Sequence Variants of a Minibinder Against an FeS Cluster Biogenesis Protein

The target is a bacterial FeS cluster biogenesis domain-containing protein.

Target sequence: MGSINITDKAINKIQEVLKDQNMKYFRIRVKGGGCSGFQYVFKSENVINETKDHVFNFKDLQILIDKNSMTFINESELDYKDELIGSSFSISNPNAKNSCGCGTSFSV

Starting binder sequence: DYYADKDLEEVKDLPEEQKKEGLELKIVVFDDDDEDYYELGFLIRDKNGNEWPEFAEVLKKDASLKRLRRAARRAVKKIVKRIKKANQ

Folding the sequences together gives this model.
């Protein structure tokens, strides 16, 4: 069974993004990099893939993670960092021993 | 969908030495609808719960299971080498 933790900052920001874009769901997906790393992609969506998606509920928020991505996201924490040089979602995995991945991509 | 889940399970079978050490291999094939290629993700979870990821390479969607197995073996070699180095 898979799990993800989401900070209050991330929940609040996701709710704001979904409202602004008039979208129902927030997706977290993993794609690879060529240097033994991976990266996270964050998207707003209106459709759930009933056979491939894990759906996680946090308050009024529904997070979608496909089962392939879940292999790499399991036990991680999603946070939102609002810093002077920029703001972005980030994922940390306390079990990971090698990480080139960072979650900065965002698209509608 | 060119590879079934059962085909992927056969490729995940680690050499007996690594299985005795408590290592578990996960293989994930990412299918991008806009591409003629799969992207492969590999993850080894060790006995202490530490996870060691590796993205090996992109394969054509019609690549044989033999090519998938070769890619997986290469990724496993890299990950095992990193685990051994970290334990030194």
């Amino acid at each position: 069974m898979g799990s993800i933790n989401i900070t209050d900052k991330a929940i609040n920001k996701i709710q704001e993004v979904l409202k602004d874009q008039n979208m129902k769901y927030f997706r977290i997906r993993v794609k690879g990099g060529g240097c033994s790393g991976f990266q996270y992609v964050f998207k707003s969506e209106n459709v759930i893939n009933e056979t491939k998606d894990h759906v996680f509920n946090f308050k009024d928020l529904q997070i979608l993670i496909d089962k392939n991505s879940m292999t790499f996201i399991n036990e991680s924490e999603l946070d939102y960092k609002d810093e002077l040089i920029g703001s972005s979602f980030s994922i940390s995995n306390p079990n990971a021993k090698n990480s080139c991945g960072c979650g900065t991509s965002f698209s509608v | 969908d060119y590879y079934a889940d059962k085909d992927l399970e056969e490729v995940k079978d680690l050499p007996e030495e690594q299985k005795k050490e408590g290592l578990e291999l996960k293989i994930v094939v990412f299918d991008d609808d806009d591409e003629d290629y799969y992207e492969l993700g590999f993850l080894i979870r060790d006995k202490n719960g530490n996870e060691w990821p590796e993205f090996a390479e992109v394969l054509k969607k019609d690549a044989s299971l033999k090519r998938l197995r070769r890619a997986a073996r290469r990724a496993v070699k890299k990950i095992v080498k990193r685990i051994k180095k970290a334990n030194q």

All structures and binding outcomes described here are computed predictions, and none comes from a laboratory measurement.

1. The first variant places Gly41Ala and Arg45Lys in the binder's second strand, and the modelled interaction gets weaker. One mutation adds a methyl group, while the other changes a side chain's shape but keeps its positive charge. Neither this variant nor the starting design can be placed reliably on the target, so contacts cannot explain the difference. The starting design remains the baseline.

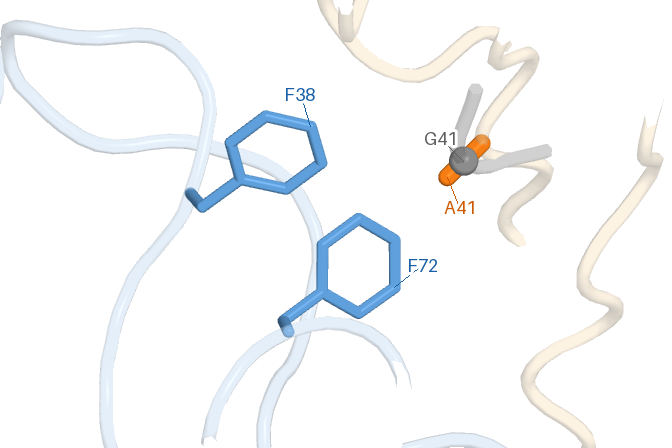
Gly41Ala is shown with target Phe38 and Phe72, with the old residue in gray, the new one in orange and target residues in blue. Here and below, any dashes link polar atoms that lie close in one sampled model; the discussion ignores those that don't recur across predictions.

2. Gly41Lys, on its own, weakens the modelled interaction. A long, charged side chain now occupies a strand position that had none. The binding geometry is still uncertain, so the loss cannot be traced to a particular target residue, and Gly41 stays.

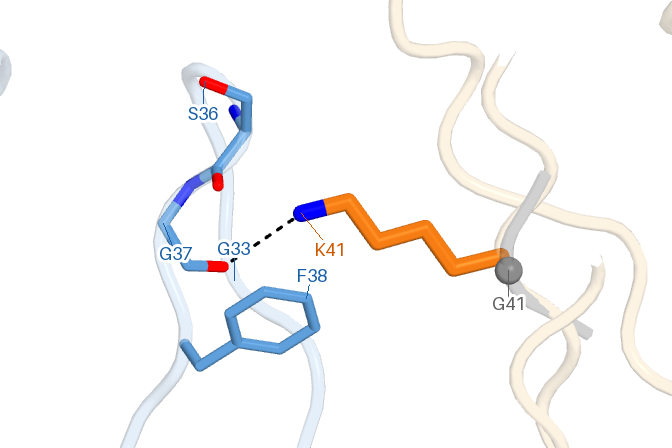
Gly41Lys is shown with target Gly33, Ser36, Gly37 and Phe38, with the old binder laid onto the new pose.

3. With Val28Gln, Glu39Thr and Arg82His together, the predicted interaction is weaker. These mutations make a first-strand position polar, remove a negative charge from the second strand and shorten a basic residue in the second helix. There is no dependable model of the complex to help separate their effects, and all three are dropped.

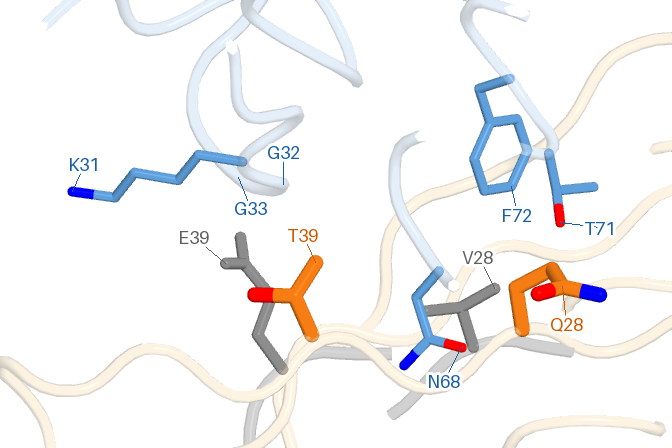
Val28Gln and Glu39Thr appear with target Lys31, Gly32, Gly33, Asn68, Thr71 and Phe72.

4. Glu57Arg reverses a charge in the third strand, and the modelled interaction becomes much stronger. The binder now takes a defined position, with Arg57 just grazing target Gly32. So light a contact hardly explains so large a gain. One possibility is that glutamate was poorly suited to the nearby target backbone, whose carbonyl oxygens can accept hydrogen bonds from arginine. This variant becomes the baseline.

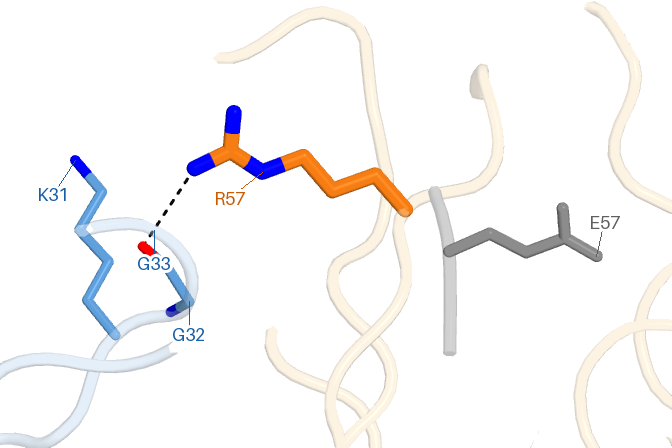
Glu57Arg is shown with target Lys31, Gly32 and Gly33.

5. Val29Met and Phe30Trp, neighbors in the first strand, strengthen the modelled interaction. Binder residue 29 makes the same backbone hydrogen bond to target Asn68 with either side chain. Trp30 keeps the contacts that phenylalanine made with target Asn68, Ser69 and Phe72, reaches target Arg29, and hydrogen-bonds to target Asp66. Its larger ring and indole NH are plausible sources of the gain, although the two mutations are not tested separately. Both join the baseline.

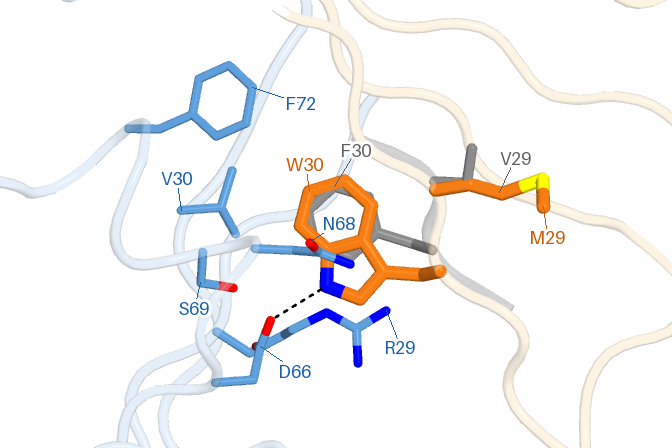
Phe30Trp and Val29Met appear with target Arg29, Val30, Asp66, Asn68, Ser69 and Phe72.

6. Glu51Phe, Phe55Leu and Arg57Tyr, all in the third strand, leave the predicted interaction far weaker. In the baseline, Glu51 pairs backbone to backbone with target Asn95, Phe55 nestles among target Val30, Gly32, Phe38 and Phe72, and Arg57 now hydrogen-bonds to the backbone of target Gly32. The variant has no reliable placement. Losing both the ring at 55 and the arginine at 57 is a likely cause, but no single mutation can be blamed. The baseline stands.

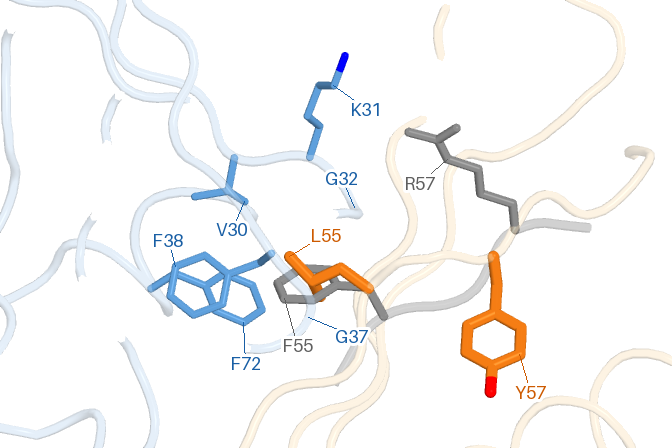
Phe55Leu and Arg57Tyr are shown with target Val30, Lys31, Gly32, Gly37, Phe38 and Phe72.

7. Combining Asp32Pro, Glu35Trp and Arg82Gln greatly weakens the modelled interaction. Binder loop residues Asp32 and Glu35 form salt bridges with target Arg29 and Lys31, respectively, whereas their replacements make no lasting contact. Binder residue 82 only brushes target Asn98 in either form. The lost charge pairs therefore seem the likeliest explanation, and the variant is set aside.

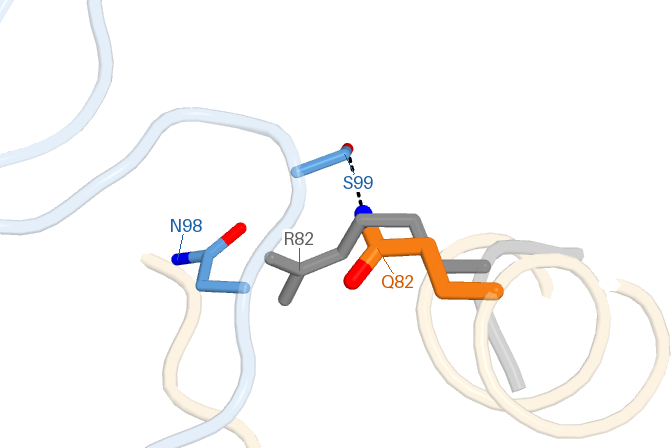
Arg82Gln appears with target Asn98 and Ser99.

8. Ala71Val, in the binder's second helix, leaves the modelled interaction essentially unchanged. Neither side chain makes a persistent contact with the target, so the added hydrophobic bulk presumably has nothing to contribute to the interface. The baseline keeps Ala71.

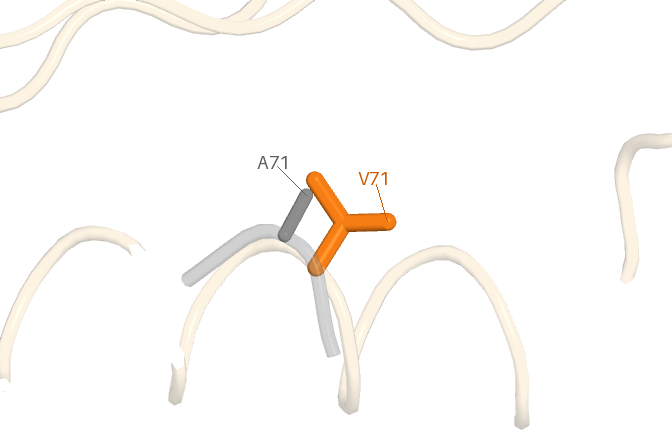
Ala71Val is shown with no target residue close enough to be drawn.

9. The single mutation Phe55Glu makes the predicted interaction much weaker. Glutamate touches target Gly32, Gly37 and Phe38, but gives up the ring's contacts with target Val30 and Phe72. Binder Trp30 picks up contacts with target Val30 and Phe38, which do not make up the loss. This largely nonpolar patch probably offers a carboxylate little in return for shedding its water. Phe55 is retained.

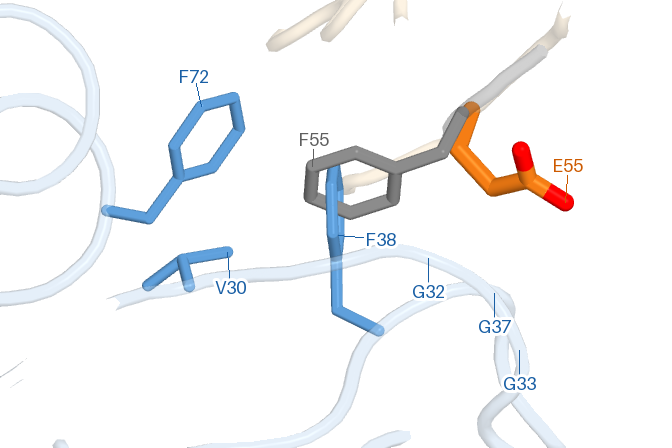
Phe55Glu is shown with target Val30, Gly32, Gly33, Gly37, Phe38 and Phe72.

10. When Glu35Gln, Leu43Phe and Glu51Tyr are made together, the modelled interaction weakens sharply. Neutral Gln35 has only a glancing contact with target Lys31 in place of the salt bridge. Phe43, in the second strand, lies against target Thr71 and Phe72 as leucine did. Tyr51 touches target Asn95 and Ala96, but the backbone hydrogen bond to Asn95 is gone. The two lost polar links may outweigh any added aromatic packing, and none of the mutations is kept.

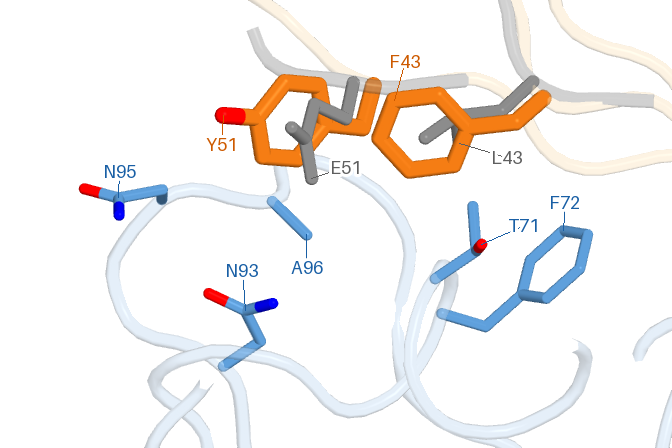
Glu51Tyr and Leu43Phe appear with target Thr71, Phe72, Asn93, Asn95 and Ala96.

11. Gly41Tyr gives a far weaker predicted interaction. In the baseline, Gly41 lies just within reach of target Phe72, and with tyrosine there the binder no longer settles into a clear position. Alanine and lysine at this site also appeared in variants that fared worse, which suggests that glycine leaves room the target needs. Gly41 stays.

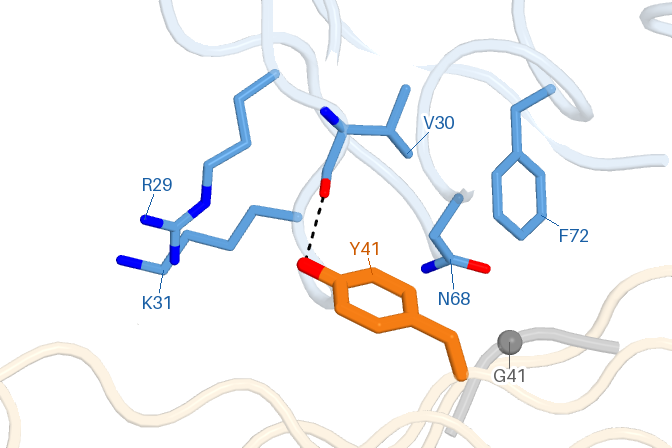
Gly41Tyr is shown with target Arg29, Val30, Lys31, Asn68 and Phe72.

12. With Met29Tyr and Trp30His, the modelled interaction gets much weaker. Tyr29 preserves the backbone hydrogen bond to target Asn68. His30, however, touches only Asn68, losing tryptophan's contacts with target Arg29, Ser69 and Phe72 and its hydrogen bond to Asp66. New contacts from binder Val28 to target Thr71 and from binder Phe55 to target Lys31 do not compensate. The smaller ring probably cannot span this surface, though Tyr29 may also contribute. The baseline is unchanged.

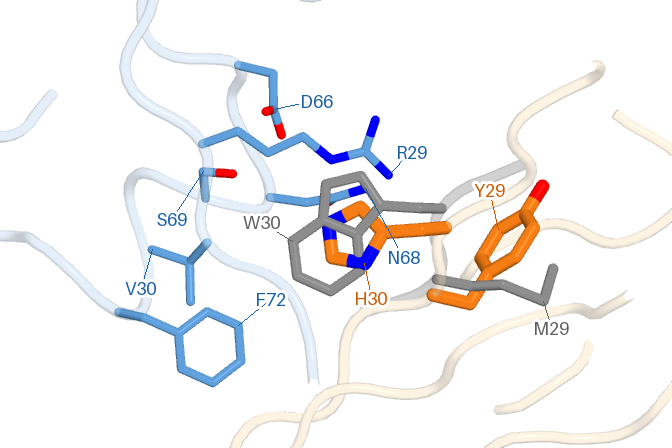
Trp30His and Met29Tyr appear with target Arg29, Val30, Asp66, Asn68, Ser69 and Phe72.

13. Asp32Gln, made alone, weakens the predicted interaction. The salt bridge to target Arg29 disappears, and the neutral amide merely skims target Lys52. Binder Phe55 again gains a contact with target Lys31. Because the mutation is isolated, it gives more direct support than variant 7 to the idea that a negative charge is useful here. Asp32 remains.

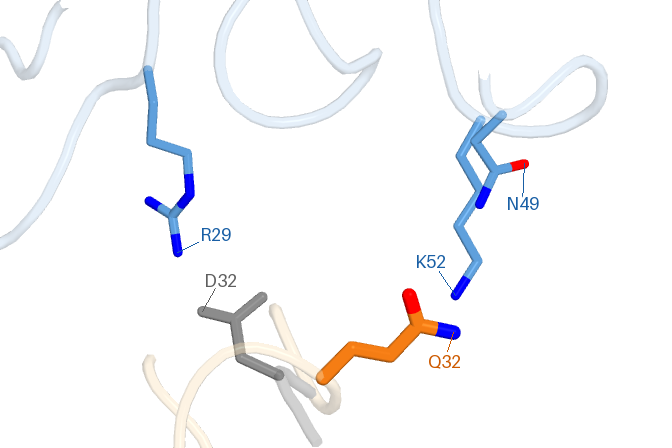
Asp32Gln is shown with target Arg29, Asn49 and Lys52.

14. Pairing Asp32Glu with Phe42Lys yields a weaker modelled interaction. Glu32 maintains the salt bridge to target Arg29, and binder residue 42 makes only marginal contact with target Phe72 before and after. The contacts thus leave the result unexplained. The longer acid may fit less well, or the second strand may need its phenylalanine to support the binder's fold. Neither mutation is adopted.

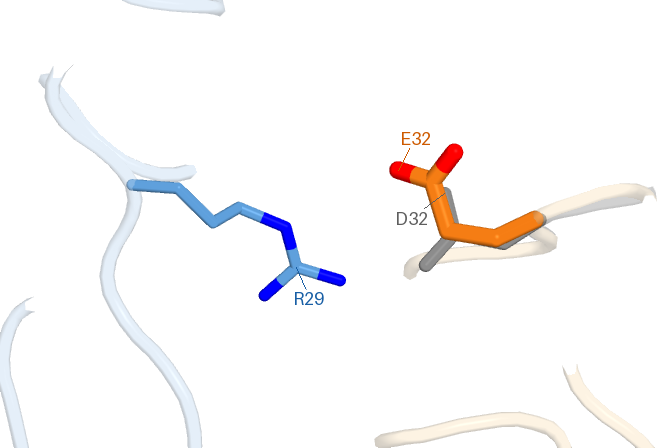
Asp32Glu appears with target Arg29.

15. Glu39Lys, Phe55Tyr and Arg57Lys together make the modelled interaction far weaker. In the baseline, Glu39 rests against target Lys31, and both Glu39 and Arg57 hydrogen-bond to the backbone of target Gly32. The variant cannot be placed with confidence, so any explanation is tentative. Lys39 may repel target Lys31, the hydroxyl of Tyr55 may not suit the nonpolar patch, and Lys57 may not reproduce arginine's bonding geometry. The baseline holds.

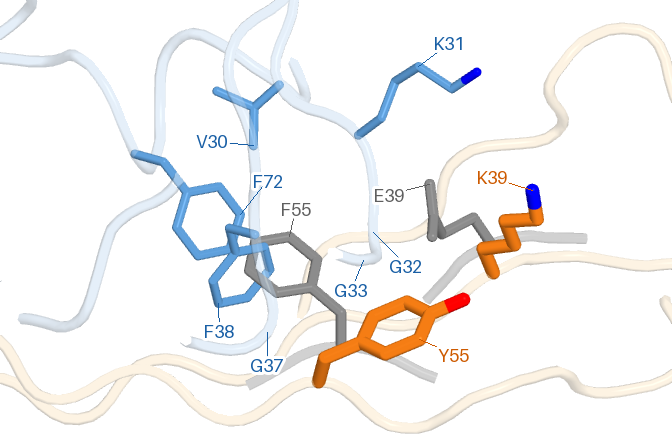
Phe55Tyr and Glu39Lys are shown with target Val30, Lys31, Gly32, Phe38 and Phe72, among others.

16. Val28Leu lengthens a first-strand side chain by one carbon, and the predicted interaction weakens. Both residues lie against target Asn68 and Phe72, but the surrounding contacts change. Binder Lys26 and Leu43 lose touch with target Thr71, Trp30 trades packing against target Ser69 for a hydrogen bond to it, and Phe55 reaches target Lys31. The larger side chain appears to disturb the fit of its neighbors, and Val28 is kept.

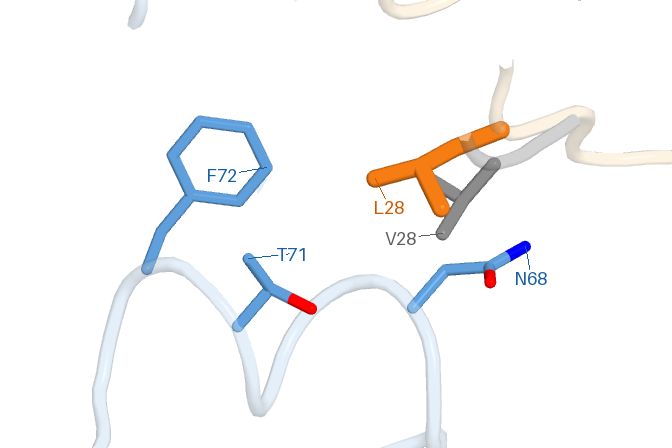
Val28Leu appears with target Asn68, Thr71 and Phe72.

17. With Asp7Phe, Leu23Tyr and Asn50Arg, the modelled interaction gets stronger. In the third strand, Asn50 lay against target Lys97, whereas Arg50 lies against target Asn98, and binder Trp52 also loses its contact with Lys97. Binder positions 7, in the first helix, and 23, in a loop, have no consistent target contact before or after. These changes do not clearly account for the gain, which could come from Arg50 or from effects within the binder. All three mutations enter the baseline.

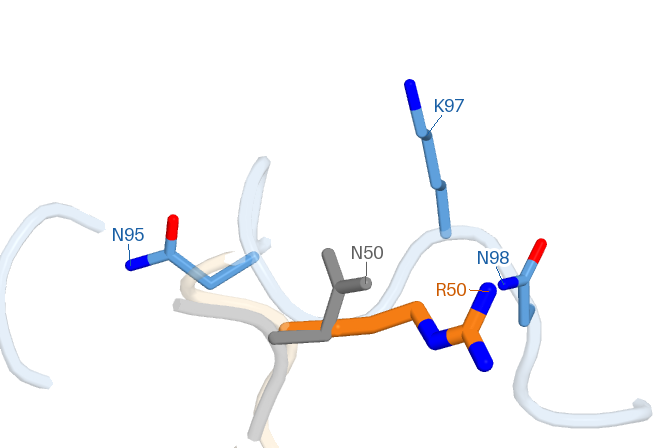
Asn50Arg is shown with target Asn95, Lys97 and Asn98.

18. Glu35Pro and Leu43Met weaken the predicted interaction. Proline removes the salt bridge to target Lys31, and Met43 keeps contact with target Phe72 but not Thr71. Binder Asp33 replaces Asp32 as the partner of target Arg29, hinting at a shifted loop, and Arg57 loses its hydrogen bond to target Gly32. The losses apparently outweigh a new hydrogen bond from Glu51 to target Asn93 and a contact between Phe55 and target Lys31. Both mutations are discarded.

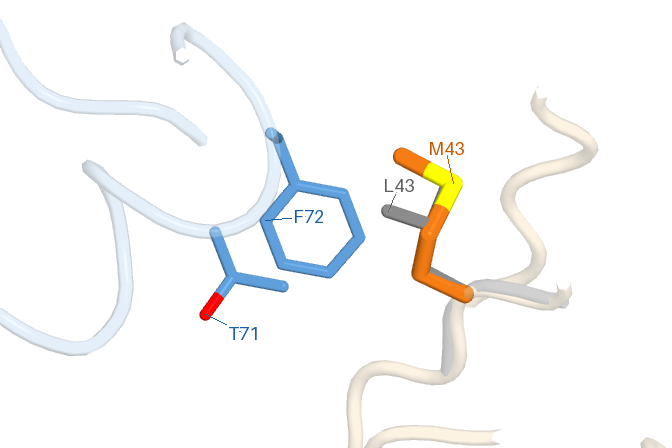
Leu43Met appears with target Thr71 and Phe72.

19. Lys26Tyr with Leu43Ile produces a much weaker modelled interaction. Lys26, in the first strand, lies along target Thr71, while Tyr26 finds no stable partner. Ile43 retains leucine's contacts with target Thr71 and Phe72, and Phe55 adds one with target Lys31. The visible loss is at binder position 26, but isoleucine's different branching may matter too. The baseline is retained.

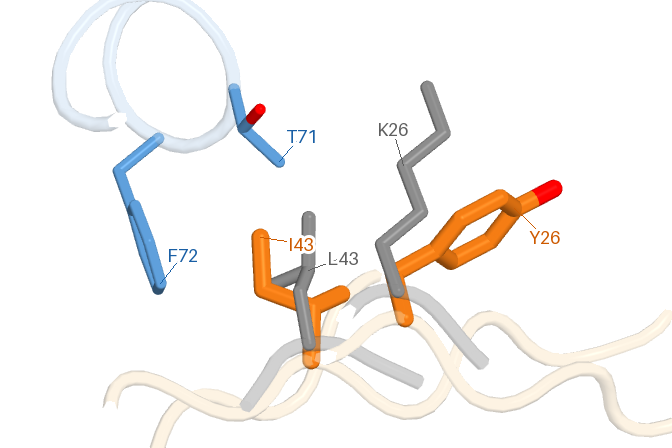
Leu43Ile and Lys26Tyr are shown with target Thr71 and Phe72.

The best design overall is variant 17, which carries Asp7Phe, Leu23Tyr, Val29Met, Phe30Trp, Asn50Arg and Glu57Arg. Its interface is confidently modelled, and its predicted interaction is far stronger than that of the starting design.

Final binder sequence: DYYADKFLEEVKDLPEEQKKEGYELKIVMWDDDDEDYYELGFLIRDKNGREWPEFARVLKKDASLKRLRRAARRAVKKIVKRIKKANQ

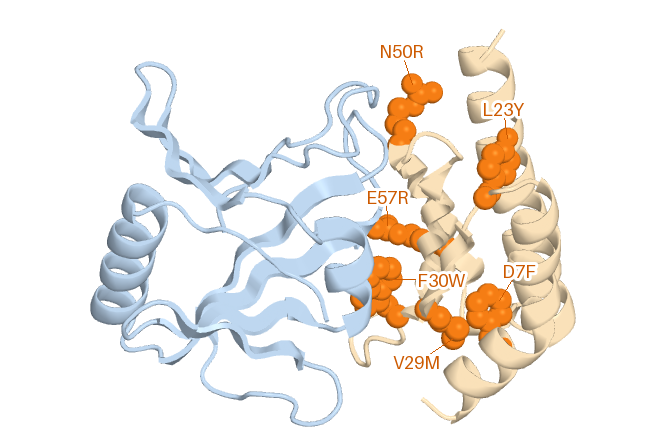
The final complex is shown with the target in pale blue, the binder in pale orange and the side chains that differ from the start as orange spheres.

Against this target, the predictions favor a binder whose strands cover the surface around target Phe38 and Phe72 with closely fitted nonpolar side chains. Phenylalanine at binder position 55 covers the patch formed by target Val30, Gly32, Phe38 and Phe72, with Pro53 alongside. Tryptophan at position 30 spans target Arg29, Asn68, Ser69 and Phe72 and hydrogen-bonds to Asp66. Binder Lys26, Val28 and Leu43 complete the packing around target Thr71 and Phe72, and position 41 does best as glycine.

Around this center, the predictions favor complementary polar groups. Arginine at binder position 57, the one mutation that gives a large gain by itself, bonds to the backbone of target Gly32, as does Glu39. Acidic residues at binder positions 32 and 35 pair with target Arg29 and Lys31. Backbone hydrogen bonds join binder position 29 to target Asn68 and position 51 to target Asn95, while Arg50 rests against target Asn98.

The clearest things to avoid in the binder, judging from single mutations, are an acid at 55 or 57, a large side chain at 41, extra bulk at 28 and loss of the charge at 32. Variants that shrink the ring at 30, neutralize 35, or replace Lys26, Glu39, Leu43 or Glu51 are also predicted to bind more weakly, although each of those changes is seen only in combination with others.